A surface that mixes an exposed strand edge, aromatic rings and many lysines poses a threefold chemical problem: a binder must satisfy backbone hydrogen bonds, cover greasy patches and accommodate charge, all at once. The target here was such a surface on the asymmetrical bis(5'-nucleosyl)-tetraphosphatase from the DPANN group, and the binder was an 86-residue miniprotein. All structures and effects on binding were computed, not measured, and reflect how a structure prediction model judged each interface.

Target sequence: MERSAGMVLFRERNGKREYLLLHYNYKSEYWGLAKGLIEKDESEEDTALRETKEETGLEKIEFVNGFKNKIGYFLKREEKVIYKEVIWFLGKVSDENDGKVSEEHDKLGWFSYEETLKMMKFKKDRSMVVKAEKFLKNK

Starting binder: DKLLDLIKEIFAEKFGDTKKKLEADREPYMEDGEEVPGIYLIFEGEDEDDDEDAEALTDEEYNELLEDIKEAAKNIGIELEANIDQ

In silico complex, binder last:
């Protein structure tokens, strides 16, 4: 089983909530969330934070307590199917800068909830932003 | 197709009388810019402040579900490379 962890990232500016999306533009174009493989002896939380810092350069990130969601995915490769698991956390960013993509992505952006719903084409990724917004509104 | 139906049948058999819920459907997985056929599984009720009627699966229930899916898939000729405890 391949296991990954990542974070839905948000910030509050001028009384409005914005979510961070990363843009991938290699062979195919899409907006997604930061995540990466869990390394040996690394916790899910440490993985999510490490990958977020590596991919975005953001440093001031606070986990939102109580948000932890798991998505599974069966992938067909030739004659066999593999199972992948991604653990999603929710993080509040207080960095003053917008962040900076690594060489793995060509750009990043901060978007309103409504904008993310229009931009994210994959339901599995979009569902995490939906869950995050719902979670935050209930606070 | 057959795997998606199997997953839904197994989940319903194990948890159909409970508040536990699964959303599963076909969606391409993007890997190196290429589409790979896939099925996503989204489980409800995992959020601490989730006040809906959904309940989360325990780790034991989750692992049992995956093992049941693995066994059932094998019986229809689909070999899963899901190494939980080999």
């Amino acid at each position: 089983m391949e296991r990954s962890a990542g974070m839905v990232l948000f910030r509050e500016r001028n009384g409005k909530r914005e979510y961070l999306l990363l843009h991938y533009n290699y062979k195919s174009e899409y907006w997604g969330l930061a995540k990466g493989l869990i390394e040996k002896d690394e916790s899910e939380e440490d993985t999510a934070l490490r990958e977020t810092k590596e991919e975005t350069g953001l440093e001031k990130i606070e986990f939102v307590n109580g948000f932890k969601n798991k998505i599974g995915y069966f992938l067909k490769r030739e004659e066999k199917v593999i199972y992948k698991e991604v653990i999603w956390f929710l993080g509040k960013v207080s960095d003053e800068n917008d962040g900076k993509v690594s060489e793995e992505h060509d750009k990043l952006g901060w978007f309103s909830y409504e904008e993310t719903l229009k931009m994210m084409k994959f339901k599995k990724d979009r569902s995490m932003v939906v869950k995050a917004e719902k979670f935050l509104k209930n606070k | 197709d057959k795997l998606l139906d199997l997953i839904k049948e197994i989940f319903a058999e194990k948890f159909g009388d409970t508040k536990k819920k699964l959303e599963a459907d076909r969606e391409p997985y993007m890997e190196d810019g290429e589409e790979v056929p896939g099925i996503y599984l989204i489980f409800e009720g995992e959020d601490e402040d989730d006040d809906e009627d959904a309940e989360a699966l325990t780790d034991e229930e989750y692992n049992e579900l995956l093992e049941d899916i693995k066994e059932a898939a094998k019986n229809i000729g689909i070999e899963l490379e899901a190494n939980i405890d080999q």

In the starting design, which served as the first lead, binder residues I39 and L41 paired their backbones with target F74 and G72. Binder helices lay against target F74 and Y83, while acidic binder side chains met target R77, K123, K124 and K131.

The first mutant changed L to F at position 66, where the binder's second helix rested on target Y83. Relative to the current lead, predicted affinity fell. The ring reached both F74 and Y83 of the target, but binder E79 lost its backbone hydrogen bond to target V81. The extra bulk probably displaced neighboring parts of the interface.

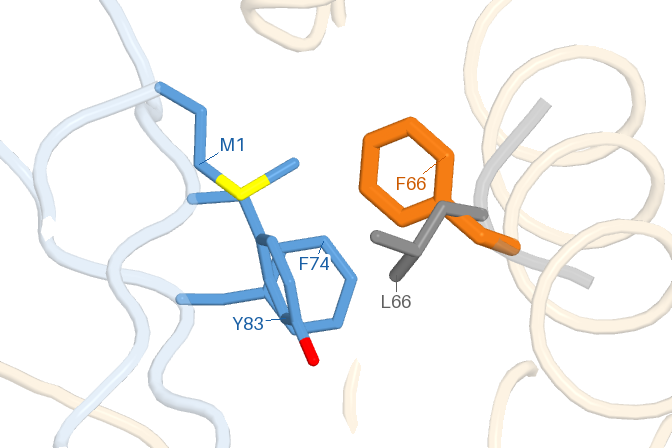
L to F at binder position 66 beside target F74 and Y83, with the old side chain gray, the new one orange and target residues blue. The close-ups each come from a single predicted structure, whose polar contacts are dashed; a bond that most other predictions lack is treated as absent in the text.

The next mutant combined E to R at position 31 with E to D at position 46. Strand residue E31 had formed a salt bridge with target R77, and loop residue E46 had hydrogen-bonded to the backbone of target K70. The pair appeared to help predicted binding and became the current lead. R31 bridged to target E2, despite the like charges of target R77 and K84 nearby, and D46 bridged to target K123. Either new ion pair could have been responsible.

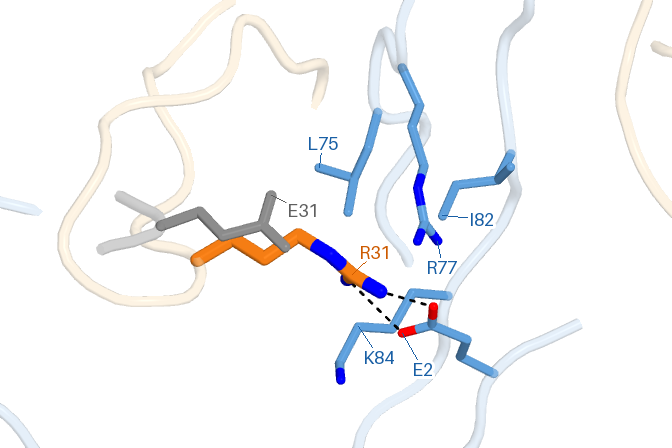
E to R at position 31, with target E2, R77 and K84.

Two strand substitutions followed, E to S at position 34 and I to N at position 39. E34 had no steady contact in this lead, whereas I39 paired with the backbone of target F74. The predicted interface was far worse, with no reliable placement of the binder. Asparagine favors strands less than isoleucine does and may have unsettled the pairing, although the serine could also have contributed.

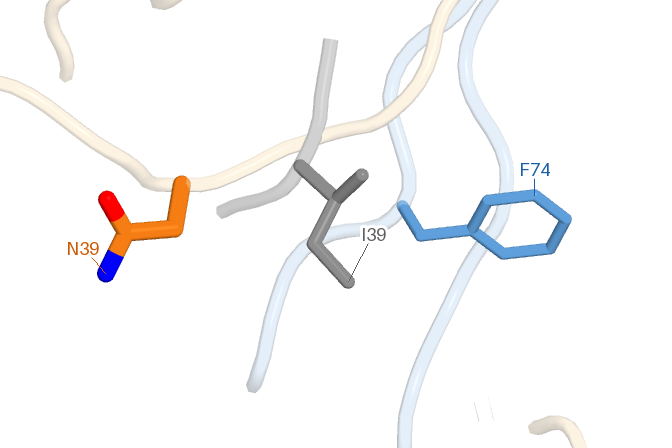
I to N at position 39, overlaid on the earlier pose beside target F74.

In the binder's first helix, L to A at position 6 shortened a side chain with no lasting target contact. According to the model, binding increased, and the mutant became the current lead. Alanine made no contact either. Binder Y62 regained contact with target E85 while other contacts disappeared, leaving the gain unexplained.

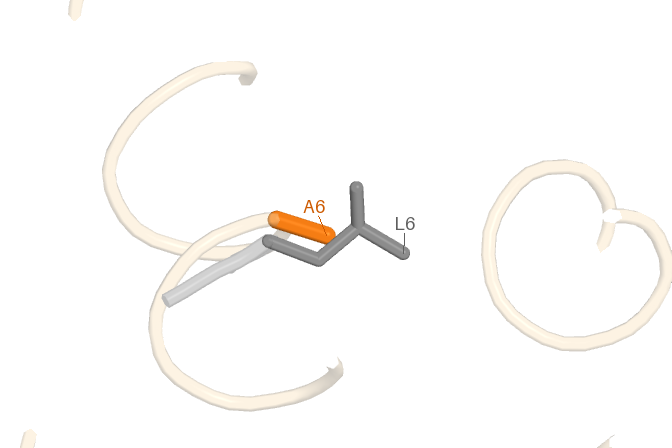
L to A at position 6, with no target residue close enough to show.

Three substitutions came together: E to Y at position 23, K to R at position 70 and L to I at position 80. Strand residue E23 had bridged to target K123, the helical binder K70 had no steady partner, and loop residue L80 lay on target F74 and V81. Predicted affinity rose, and all three were carried forward. Y23 only grazed target K123, R70 made no steady contact, and I80 kept leucine's partners. Binder D47 now bridged to K123 and touched target V130, a possible benefit that could not be assigned to one substitution.

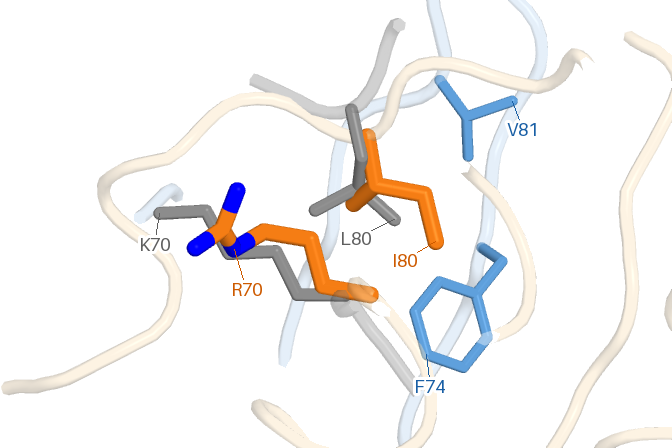
L to I at position 80 and K to R at position 70, with target F74 and V81.

L to F at position 41 enlarged a strand residue that paired with target G72 and covered G72 and F74. In the prediction, the change seemed to hurt. F41 kept those contacts and reached target Y83, but binder Y29 lost its hydrogen bond to target K84, and binder P37 no longer packed on target K76. The space probably suited leucine better than a rigid ring.

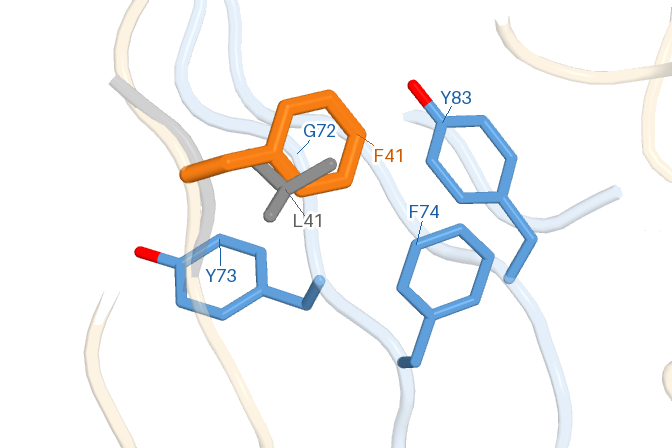
L to F at position 41, with target G72, F74 and Y83.

Y to I at position 23 was paired with G to W at position 45. Y23 had skimmed target K123, and the loop backbone at G45 had hydrogen-bonded to target K131. The modelled interface was likely worse than the current lead's. I23 had no steady contact, while W45 lay on target S127 and K131. Binder D47 lost its hold on target K123 and V130, suggesting a rearranged loop, though either substitution might have been the cause.

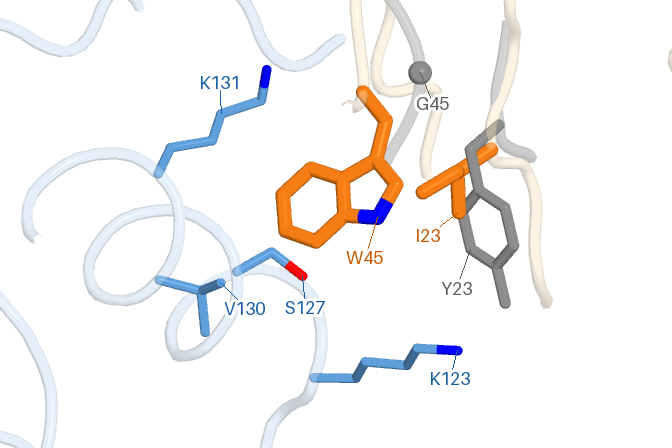
G to W at position 45 and Y to I at position 23, with target K123, S127 and K131.

D to V at position 47 replaced a loop residue that bridged to target K123 and touched target S127 and V130. The model left binding essentially unaffected, and the lead was retained. Valine packed on target S127, V130 and K131, and its backbone bonded to target K134, while binder Y23 bonded to K123. These contacts may have offset the lost ion pair.

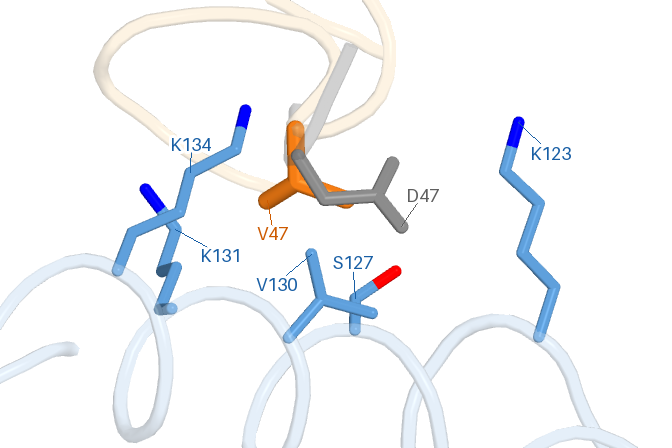
D to V at position 47, with target K123, S127, V130, K131 and K134.

Another mutant joined L to A at position 66 with E to G at position 79. L66 had rested on target Y83, while loop residue E79 bridged to target K80 and paired with the backbone of target V81. Predicted affinity dropped sharply below the current lead's. A66 merely brushed target F74, G79 lost steady contact, and binder E81 also let go of target V81. Lost packing and a more flexible backbone were both plausible causes.

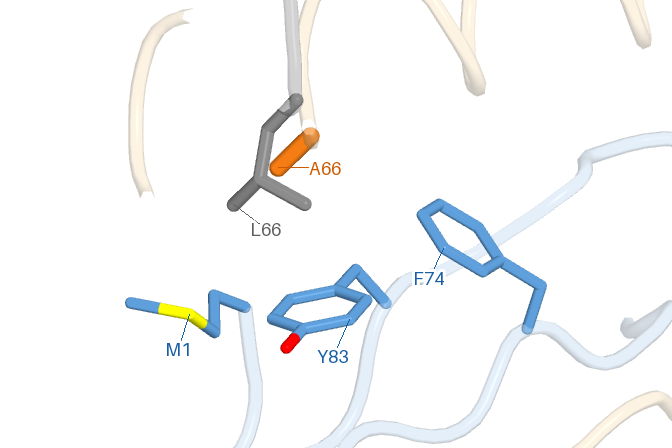
L to A at position 66, with target F74 and Y83.

G to M at position 38, L to Y at position 41 and Q to D at position 86 were tested together. Strand residue G38 had lightly touched target F74 and L75, L41 had paired with target G72, and terminal Q86 had contacted target M1 and E85. The combination seemed to hurt predicted binding badly. M38 packed on target Y73 and L75, Y41 moved to target Y73 and K124, and D86 lost contact. Binder Y40 now paired with target F74, suggesting that the strand had slipped out of register.

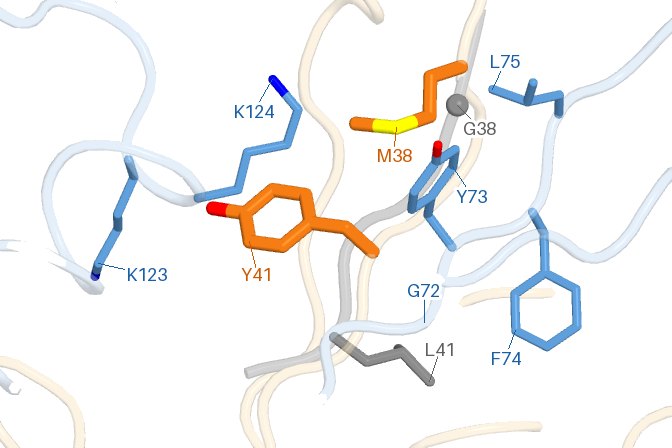
L to Y at position 41 and G to M at position 38, with the old binder overlaid on the new pose near target G72, Y73, F74 and K124.

A further mutant carried E to F at position 27, M to V at position 30 and E to V at position 79. Loop residue E27 had bridged to target K124 and bonded to the backbones of target K123 and K124. M30 had covered target Y30 and F122, and E79 had bridged to target K80. The computed interface was far poorer. F27 lay on target Y73, L75, F122 and K124, V30 shifted to target Y26, and V79 kept only its backbone pairing. Greasy contacts apparently could not replace the lost polar ones, although no substitution was isolated.

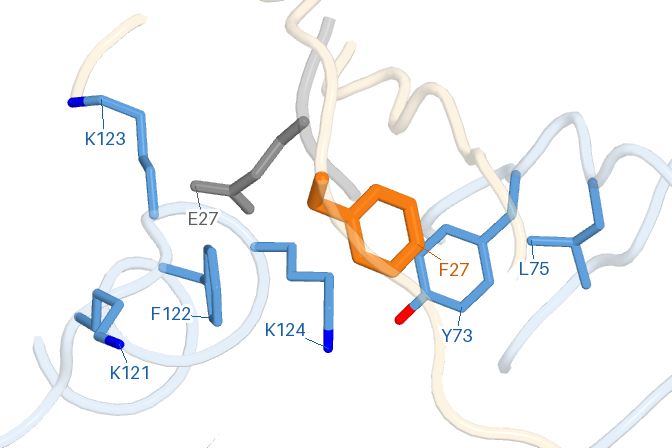
E to F at position 27, with target Y73, L75, F122 and K124.

Near the binder's C terminus, D to H at position 85 altered a residue that scarcely reached target M1. According to the model, binding was about the same, so the lead stood. Histidine touched M1 just as lightly, as might be expected at the rim of an interface.

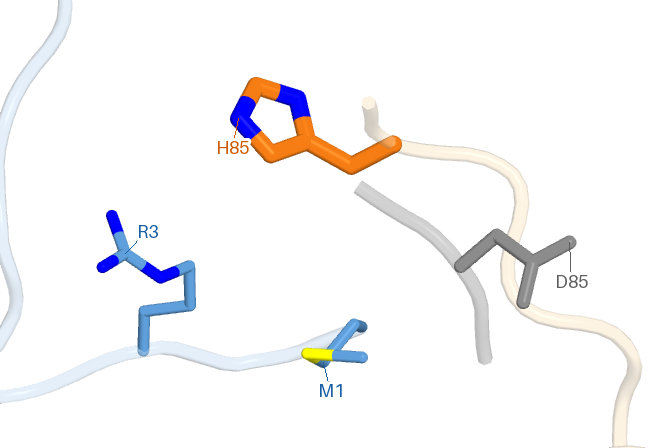
D to H at position 85, with the old binder overlaid on the new pose near target M1 and R3.

G to A at position 33 accompanied L to Y at position 66 and I to K at position 69. Loop residue G33 had grazed target Y26, K27 and S28, while L66 and I69 had packed on target Y83 and F74, respectively. Predicted affinity fell steeply, and the model could not place the binder with confidence. A larger ring and a charge on the helix's greasy face were plausible causes, but the loop change could not be excluded.

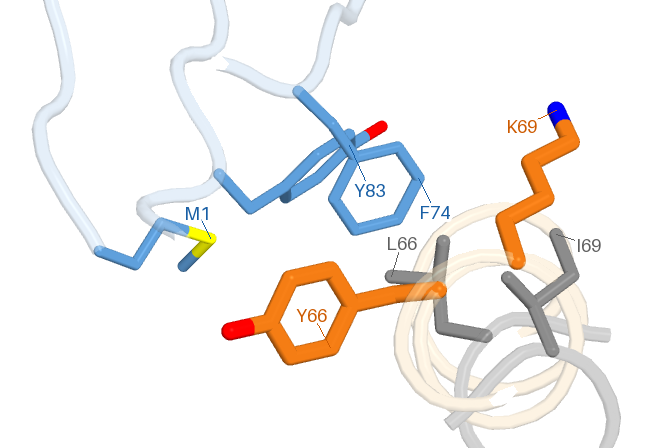
L to Y at position 66 and I to K at position 69, with target F74 and Y83.

E to I at position 27 and R to L at position 31 replaced the binder's salt-bridge partners for target K124 and E2, respectively. The pair appeared to do severe harm to predicted binding. I27 made only glancing contact with target K123, and L31 lay against target R77. Neither side chain could form ion pairs or hydrogen bonds, which probably mattered, though their separate costs were unknown.

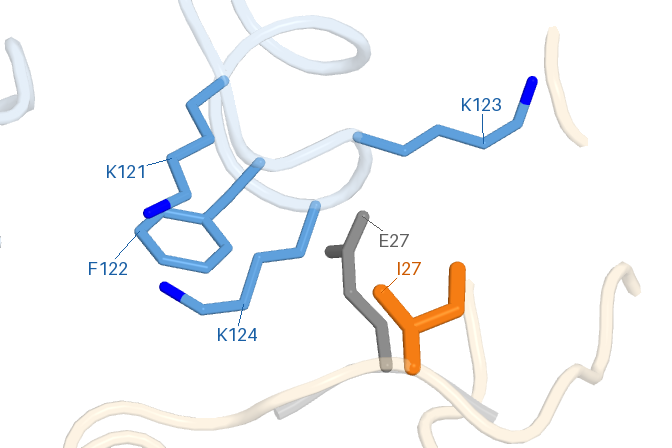
E to I at position 27, with target F122, K123 and K124.

The next mutant comprised G to F at position 38, E to D at position 48 and Q to Y at position 86. G38 had skirted target F74 and L75, loop residue E48 had no steady partner, and Q86 had contacted target M1 and E85. The modelled interface was likely worse than the current lead's. F38 paired with target F74 and packed against F74, L75, K76 and V81, while D48 and Y86 had no steady contacts. Binder E27 lost its bonds to target K123 and K124, perhaps outweighing the added packing.

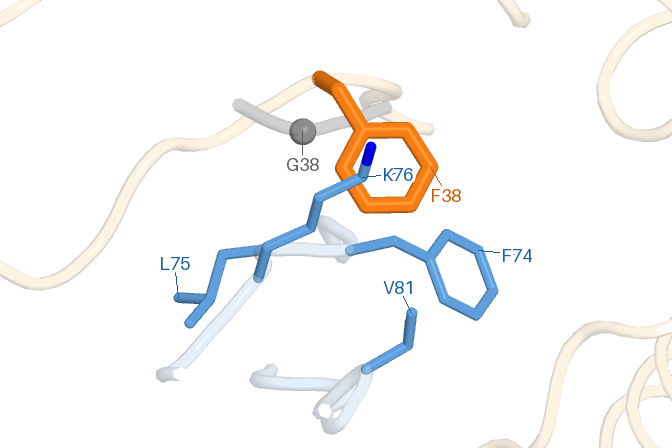
G to F at position 38, with target F74, L75, K76 and V81.

Two loop substitutions were combined, P to L at position 28 and E to A at position 44. The backbone of P28 had bonded to target K124, and E44 had lightly touched target N69 and K131. According to the model, binding decreased greatly. L28 gave up that bond and grazed target F122, while A44 just reached K131. Proline may have held its loop in shape, although the lost acid could also have mattered.

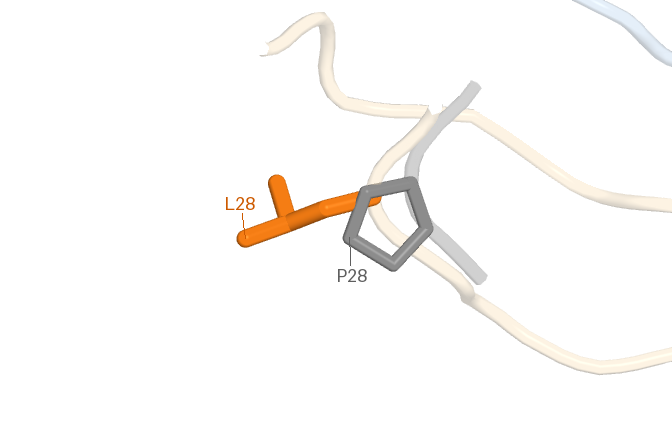
P to L at position 28, with no target residue close enough to show.

The best design overall was therefore the lead from the fifth mutant. It carried A6, Y23, R31, D46, R70 and I80, and its confidently modelled interface was predicted to be far better than the starting one.

Final binder: DKLLDAIKEIFAEKFGDTKKKLYADREPYMRDGEEVPGIYLIFEGDDEDDDEDAEALTDEEYNELLEDIREAAKNIGIEIEANIDQ

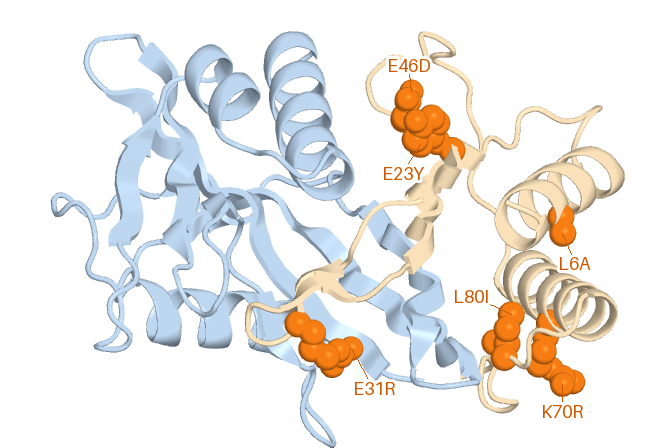
The final complex, with the target pale blue, the binder pale orange and the side chains that differ from the start as orange spheres.

The predictions favored a binder that paired its backbone with target G72, F74, K76 and V81, through positions 41, 39, 37, 79 and 81. Around target F74, V81 and Y83, they favored medium-sized aliphatic side chains: leucine at binder positions 41 and 66, and isoleucine at 69 and 80. Binder Y29, Y40 and Y62 supplied aromatic packing in the best design but were never varied. Charged partners completed that interface, with binder E27 at target K124, D46 and D47 at target K123, and R31 at target E2, although position 47 also accepted valine.

The predictions argued against aromatic rings at binder positions 41 and 66. More tentatively, because the substitutions came in groups, they disfavored bulk at G38 or G45, greasy replacements for E27, and the loss of P28, I39 or E79. On this target, added packing was repeatedly not enough when existing hydrogen bonds were lost along the way.